The starting design is a 125-residue nanobody (VHH) that rests all three of its CDR loops against a largely helical surface of its target, a tetratricopeptide repeat protein from an unclassified Bosea.

Target: MTVGLLALGAAAASLPETLRASPFAALSPRLMMKEPFREEALRDFADRADTFQADRWCSVAALQGAALLRAVSAERALSAGAADADAGLEALKRSASSLLGCSPTLGFAWFALYWVEVNRFGPTERALSYLEMSYSTAPREAWTALMRNEAATRVLALVSSQVRAEILEEWRDLLKAGLFDHASRVLARADAARRETLVAALTGLDPDTLKWFPSYLGRVGLELELPGIRDDPSAERDRARRFR

Starting nanobody: QVQLVETGGGLVQAGGSLRLSCAASGRSISIYNLAWFRQAPGTEREFVALINPVDVTHYADSVKGRFVISRDNDKNMAYLQMNSLKSEDTAIYYCGALRRFRGPNIQSADNIDYWGQGTQVTVSS

Here is the predicted structure of the unmutated complex.
């Protein structure tokens, strides 16, 4: 999970609990949109999130923003091979647990627990049970779907048939919503078998829904036959010429 | 499959305490949400408490502050510590296990995959 974040400055940390929650509530949409943030701003917000977790109010939006910050910080620490990556995963686990105390059916919180578990121990039965809870509590929430879908497709062979169907329906929903940048990255990173499964799952979608998808696939170097659409080799050669 | 057996029920005076146990067999409880429900004569099963796989707890308003749910994954046990008991707490208490919620209401008995046989709790005034 890679998130680009906008720098927000450090203005809010000393306000009363309700007012201190407001900046974290505002971070959630921006983190989901992958806006770039400076490394200093991320550290400042993560530090203040640690002091915020003693929550007199159950502000789901603020707790979610803090959890997203911790997910970004943990992902960066894992990518860098940092010695404190496990502490970051533990902090995210605590954030997700706090969210579930306020909102026991919050699918993002269950996905965060999955992500922590899988990064620590792999796709254990415990990790997969968190993923199942994430889908049962938030089967059609768009921003959770965008964050969770690629990770979930990696474990299609390991989950129950019900969870597999939920993952594939989510995949179809993302394509119906026109999220072709995301979808092309998922397919580009997939092995041949997973790629075949995901392409087959698009059967029955309206061809007009998918009409721009071949262009996005071309940008990541993929030439795939989509259900109801045939990739045109001459159009690909024309596109390549125009962008030399 | 999980099999659940409740113990620890009995007769207790109002204001007293009682601890219920739920012994699980067949599978580890570590991946399950565990819950207690109760049923008084002539009523539907009523939610009491739930503990999820990461030990986050939820309580019915009528028992909050008086009852404590807990789990011991190593012993494959769940517990309900009941304090400051009232006559209104008189019921058959059931242990339940679930892997997923089947709707937005976490307190619905419809979520439960496996039930115990129940243990009677009677609170005398």
């Amino acid at each position: 999970m890679t998130v680009g974040l906008l720098a927000l400055g450090a203005a809010a940390a000393s306000l009363p609990e309700t007012l201190r929650a407001s900046p974290f509530a505002a971070l959630s949409p921006r983190l989901m949109m992958k806006e770039p943030f400076r490394e200093e701003a991320l550290r400042d917000f993560a530090d203040r999130a640690d002091t915020f977790q003693a929550d007199r109010w159950c502000s789901v939006a603020a707790l979610q923003g803090a959890a997203l910050l911790r997910a970004v910080s943990a992902e960066r620490a894992l990518s860098a091979g940092a010695a404190d990556a496990d502490a970051g995963l533990e902090a995210l686990k605590r954030s997700a647990s706090s969210l579930l105390g306020c909102s026991p059916t919050l699918g993002f919180a269950w996905f965060a627990l999955y992500w922590v578990e899988v990064n620590r121990f792999g796709p254990t039965e415990r990790a997969l049970s968190y993923l199942e809870m994430s889908y049962s509590t938030a089967p059609r929430e768009a921003w959770t779907a965008l964050m969770r879908n690629e990770a979930a497709t990696r474990v299609l062979a390991l989950v129950s048939s019900q969870v597999r169907a939920e993952i594939l329906e989510e995949w179809r929903d993302l394509l119906k919503a026109g999220l072709f940048d995301h979808a092309s990255r998922v397919l580009a990173r997939a092995d041949a078998a997973r790629r075949e499964t995901l392409v087959a799952a698009l059967t029955g979608l309206d061809p007009d829904t998918l009409k721009w998808f071949p262009s996005y696939l071309g940008r990541v170097g993929l030439e795939l036959e989509l259900p109801g659409i045939r990739d045109d080799p001459s159009a690909e050669r024309d596109r390549a010429r125009r962008f030399r | 499959q999980v099999q659940l057996v409740e113990t620890g029920g009995g007769l207790v005076q109002a204001g007293g305490s009682l601890r219920l146990s739920c012994a699980a067999s067949g599978r580890s409880i570590s991946i399950y949400n565990l819950a207690w429900f109760r049923q008084a004569p002539g009523t539907e099963r009523e939610f009491v408490a739930l503990i999820n796989p990461v030990d986050v707890t939820h309580y019915a308003d009528s028992v909050k502050g008086r009852f404590v749910i807990s789990r011991d994954n190593d012993k494959n046990m769940a517990y309900l510590q009941m304090n400051s008991l009232k006559s209104e707490d008189t019921a058959i208490y059931y242990c339940g296990a679930l892997r997923r919620f089947r709707g937005p209401n976490i307190q619905s008995a419809d979520n439960i995959d496996y039930w115990g046989q129940g243990t009677q709790v009677t609170v005398s005034s």

Residues are numbered sequentially along each chain, not by an antibody scheme. Every structure and binding effect described here is predicted by computation, and none has been measured.

CDR1 lies against the target's Glu125 and Arg126. CDR2 covers a mostly hydrophobic patch around Trp110, Leu113 and Tyr130 and extends to Ser97, Gly101 and Pro104. CDR3 meets the target's Glu132, Ser136, Gln162 and Glu166, and also packs against Met133 and Pro104. This design is the first lead, and each mutant is made from, and compared with, the current lead.

## Leu98 to phenylalanine

How does L98F change affinity for the target? It is predicted to leave it about the same. The nanobody's Leu98, in CDR3, has no steady contact with the target, and neither does phenylalanine. The larger ring apparently has nothing to reach, and leucine stays.

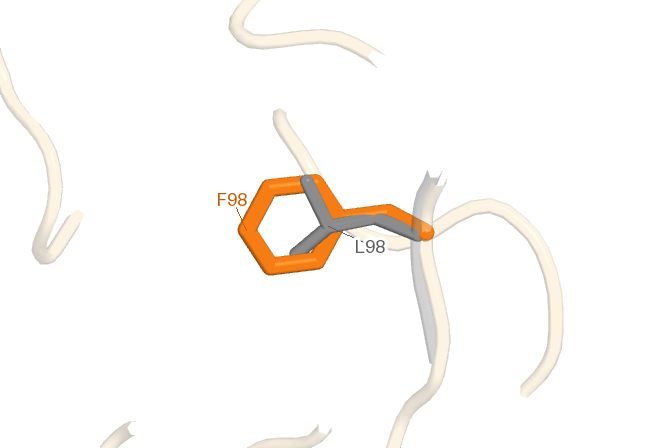
L98F, with no target residue near enough to draw; close-ups show the old side chain in gray, the new one in orange and target residues in blue. Throughout, dashed lines are the polar contacts of just the one model drawn; the text counts only contacts that most of the models share.

## Arg27 to histidine

Does R27H reduce binding to the target? Yes, the prediction is a large reduction. In CDR1, Arg27 forms a salt bridge with the target's Glu125. The mutant cannot be placed reliably on the target, so its contacts are unknown. Histidine is shorter and mostly uncharged, which probably makes it a poor partner for the glutamate. Arginine stays.

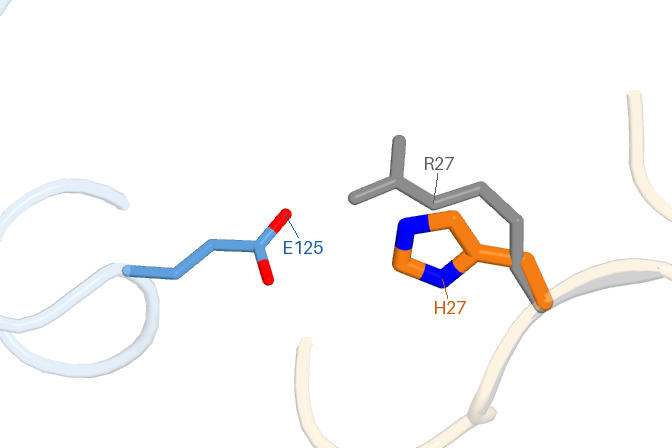
R27H overlaid on the earlier design's pose, with the target's Glu125.

## Pro53 to histidine

How does P53H look for binding? Very poor, with predicted binding deteriorating sharply. Pro53, in CDR2, packs against the target's Trp110 and Tyr130 and has a backbone hydrogen bond to Arg126. No trustworthy arrangement emerges for the mutant. A rigid, polar ring may fit badly beside these aromatic side chains, and the mutation is dropped.

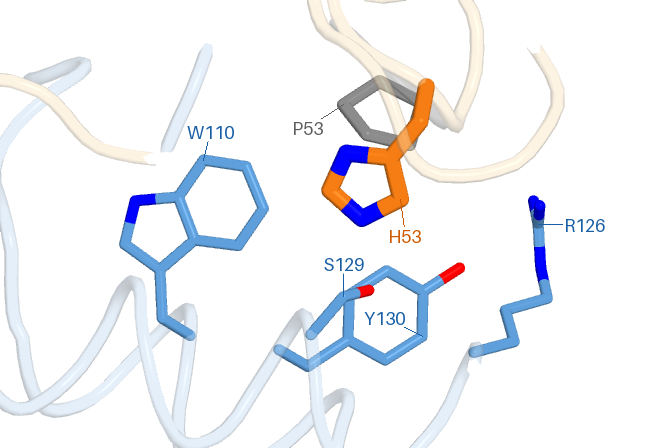
P53H overlaid on the earlier design's pose, with the target's Trp110, Arg126, Ser129 and Tyr130.

## Ile31 to arginine

Is the I31R mutant a stronger binder than the current lead, or a weaker one? It is expected to be far weaker. Ile31, in CDR1, lies against the target's Glu125 and Arg126. Arginine might seem a match for the glutamate, but it would also bring a long, positive side chain next to Arg126. Repulsion or crowding is plausible, though the mutant's position is too uncertain to tell. Isoleucine stays.

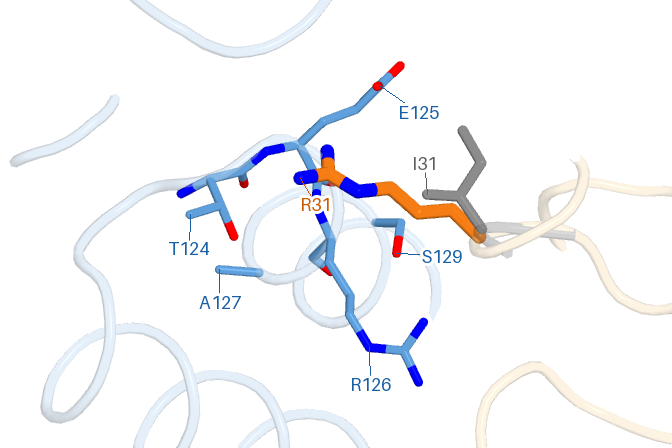
I31R overlaid on the earlier design's pose, with the target's Thr124, Glu125, Arg126, Ala127 and Ser129.

## Ser30 to aspartate

How does S30D alter the interaction between nanobody and target? The modelled interaction is enhanced. Ser30, in CDR1, has a backbone hydrogen bond to the target's Arg126, whereas aspartate forms a salt bridge with it. Elsewhere, the nanobody's Val56 gains packing against the target's Leu100. Pairing a negative charge with the arginine is the likely benefit, and this mutant becomes the current lead.

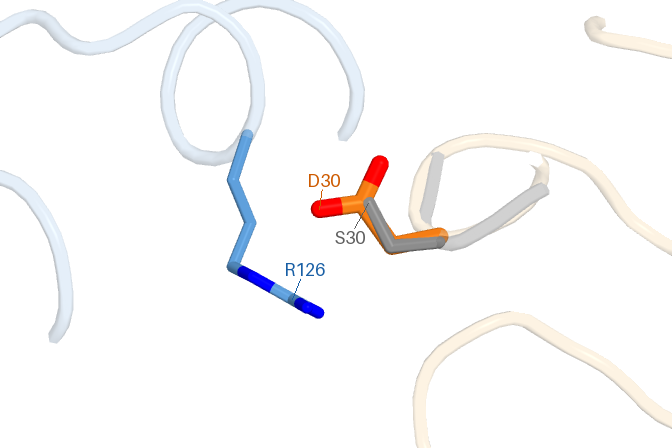
S30D beside the target's Arg126.

## Val56 to isoleucine

Is there any binding penalty from V56I? Yes, a penalty is predicted. Val56, in CDR2, touches the target's Ser97 and Leu100, while isoleucine keeps only Ser97. The added carbon brings no added packing, which suggests that the larger side chain sits less comfortably here. Valine stays.

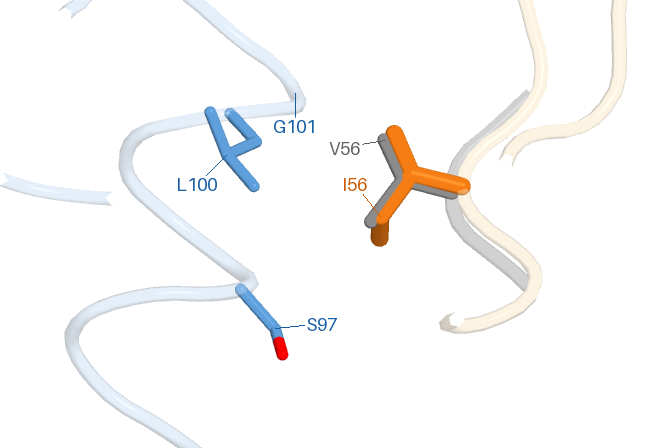
V56I with the target's Ser97, Leu100 and Gly101.

## Arg100 to threonine

What does R100T do to affinity? It probably lowers it a great deal. The nanobody's Arg100, in CDR3, forms salt bridges with the target's Glu132 and Glu166, hydrogen-bonds to Gln162, and packs against Glu132, Ser136 and Gln162. The mutant yields no dependable model of the complex. Short, neutral threonine presumably lacks both the reach and the charge for this acidic site, and it is not adopted.

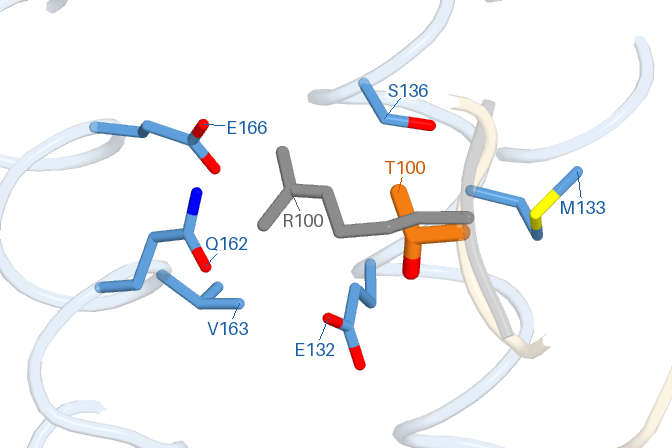
R100T overlaid on the earlier design's pose, with the target's Glu132, Met133, Ser136, Gln162, Val163 and Glu166.

## Pro53 to arginine

Does P53R weaken binding? Yes, computed binding falls steeply. In the current lead, the nanobody's Pro53 packs against the target's Trp110. As with histidine, the arginine mutant cannot be positioned with confidence. Both are bulky and polar, so this aromatic patch may not tolerate such groups, and the target's nearby Arg126 could also repel the new charge. Proline remains.

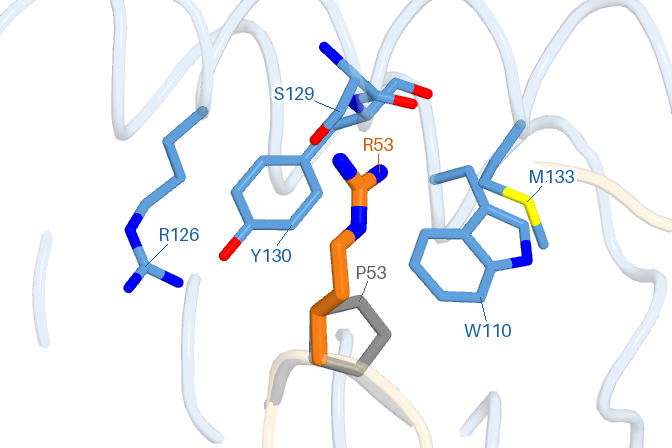
P53R overlaid on the earlier design's pose, with the target's Trp110, Arg126, Ser129, Tyr130 and Met133.

## Pro53 to leucine

What is the outlook for binding with P53L? Promising, as predicted binding improves. Leucine keeps proline's contact with the target's Trp110, adds packing against Ser129 and Tyr130, and makes a backbone hydrogen bond to Arg126. A flexible, nonpolar side chain seems to fill this space in a way that histidine and arginine cannot.

The surrounding interface shifts too. The nanobody's Ile31 gains a backbone hydrogen bond to the target's Ser129, Arg99 also hydrogen-bonds to that serine, and Asn33 comes to rest against the target's Met133. The Asp30 salt bridge to Arg126 and the Val56 contact with the target's Leu100 are lost. The balance is favorable, and the current lead now carries S30D and P53L.

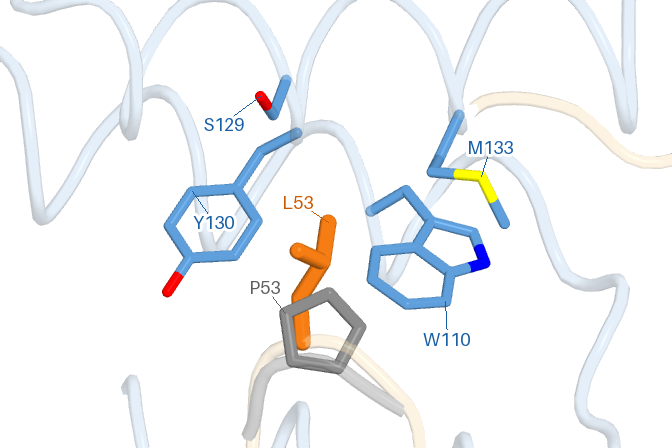
P53L with the target's Trp110, Ser129, Tyr130 and Met133.

## Arg100 to leucine

Which better describes the R100L mutant, stronger or weaker than the current lead? Much weaker, by prediction. Leucine packs against the target's Glu132, Met133 and Ser136, but gives up arginine's salt bridges to Glu132 and Glu166 and its contact with Gln162. The nanobody also loses the Ile31 bond to Ser129 and the Asn33 contact with Met133. Nonpolar packing appears to be no substitute for charge pairing here, so arginine stays.

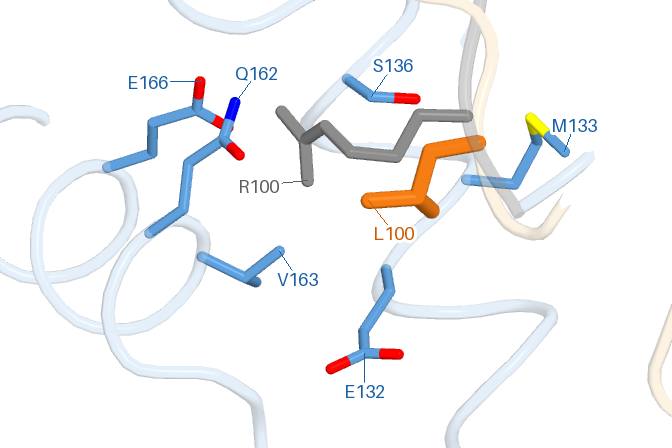
R100L with the target's Glu132, Met133, Ser136, Gln162, Val163 and Glu166.

## Val56 to leucine

How does V56L affect the interaction? The computed interaction is greatly diminished. The nanobody's Val56 packs against the target's Ser97, whereas leucine leaves it for Leu100 and Gly101. That exchange alone does not explain so large a loss. Taken with the isoleucine result, it suggests little room for anything larger than valine, which is kept.

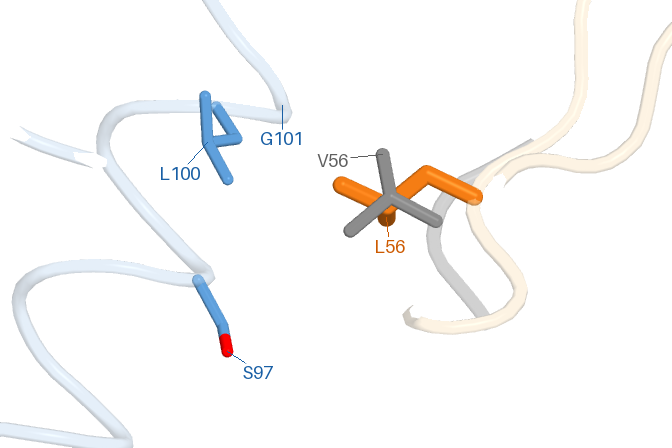
V56L with the target's Ser97, Leu100 and Gly101.

## Asn52 to leucine

Does N52L carry a binding penalty? None; it is predicted to be a bonus. Asn52, in CDR2, packs against the target's Trp110, and so does leucine. Elsewhere, the nanobody's Phe101 gains contact with the target's Pro104, while Asn33 loses Met133. The partner at position 52 is unchanged, so the benefit may come from covering the tryptophan with a hydrocarbon in place of a polar amide. N52L joins S30D and P53L in the current lead.

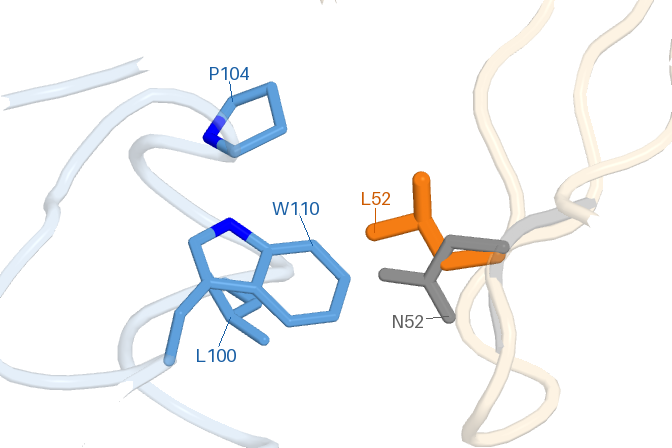
N52L with the target's Leu100, Pro104 and Trp110.

## Arg100 to glutamine

How does affinity respond to R100Q? It probably drops. Glutamine hydrogen-bonds to the target's Gln162 but loses arginine's packing and its salt bridges to Glu132 and Glu166. The nanobody's Leu52 picks up contact with the target's Leu100. A fairly long polar side chain seems able to do part of the job, but not to replace the charge. Arginine stays.

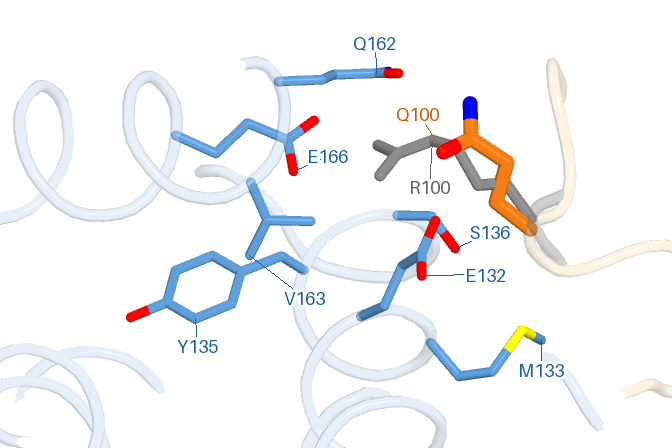
R100Q with the target's Glu132, Met133, Tyr135, Ser136, Gln162, Val163 and Glu166.

## Arg100 to histidine

Does R100H reduce binding? Yes, and the expected reduction is large. Histidine hydrogen-bonds to the target's Glu132 and packs against it and Ser136, but it forms no salt bridge and reaches neither Gln162 nor Glu166. The neighboring nanobody residue, Phe101, also loses a backbone hydrogen bond to Ser136. Like the other replacements, histidine lacks arginine's combination of length and full positive charge, which likely explains the loss. The current lead is unchanged.

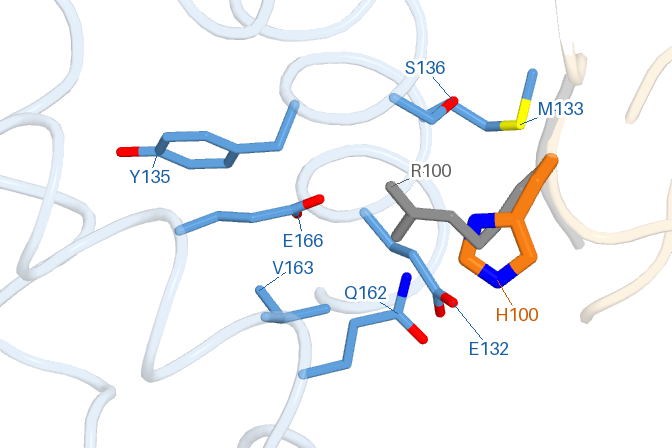
R100H with the target's Glu132, Met133, Tyr135, Ser136, Gln162, Val163 and Glu166.

## Pro104 to glutamine

How does binding look with P104Q? Unremarkable, with predicted binding essentially unchanged. The nanobody's Pro104, in CDR3, only grazes Thr105 in a loop of the target. Glutamine packs against that threonine and hydrogen-bonds to it. The contacts do not show why this brings no gain, although a new hydrogen bond often merely replaces one to water. Proline stays.

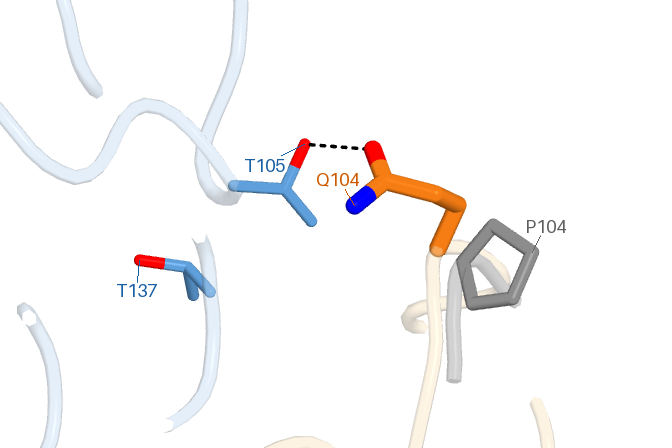
P104Q with the target's Thr105 and Thr137.

## What the target wants from a binder

The best design carries S30D, N52L and P53L. It is predicted to bind far better than the starting nanobody, and its interface is modelled with confidence.

Final nanobody: QVQLVETGGGLVQAGGSLRLSCAASGRSIDIYNLAWFRQAPGTEREFVALILLVDVTHYADSVKGRFVISRDNDKNMAYLQMNSLKSEDTAIYYCGALRRFRGPNIQSADNIDYWGQGTQVTVSS

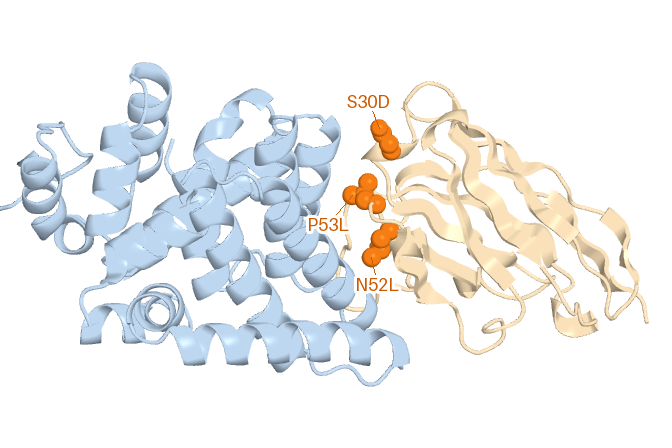
The final complex, with the target in pale blue, the nanobody in pale orange and the side chains that differ from the start as orange spheres.

The predictions favor long, positive side chains facing the target's glutamates: the nanobody's Arg27 for Glu125, and above all Arg100 for Glu132 and Glu166. Arg99 also pairs with Glu132, though it is never mutated. Near the target's Arg126 they favor aspartate at position 30, even though it keeps only a backbone hydrogen bond in the final model, and isoleucine over arginine at position 31.

On the patch around the target's Trp110 and Tyr130, they favor nonpolar leucines at nanobody positions 52 and 53, with compact valine at 56. The nanobody's Val54, His58, Phe101 and Ile106 add packing, but their preferences are untested. The mutations at 98 and 104 make little difference.

The changes predicted to hurt, and so to avoid, are shorter or neutral replacements for the nanobody's Arg27 and Arg100, arginine at 31, bulky polar or charged groups at 53, and larger side chains at 56.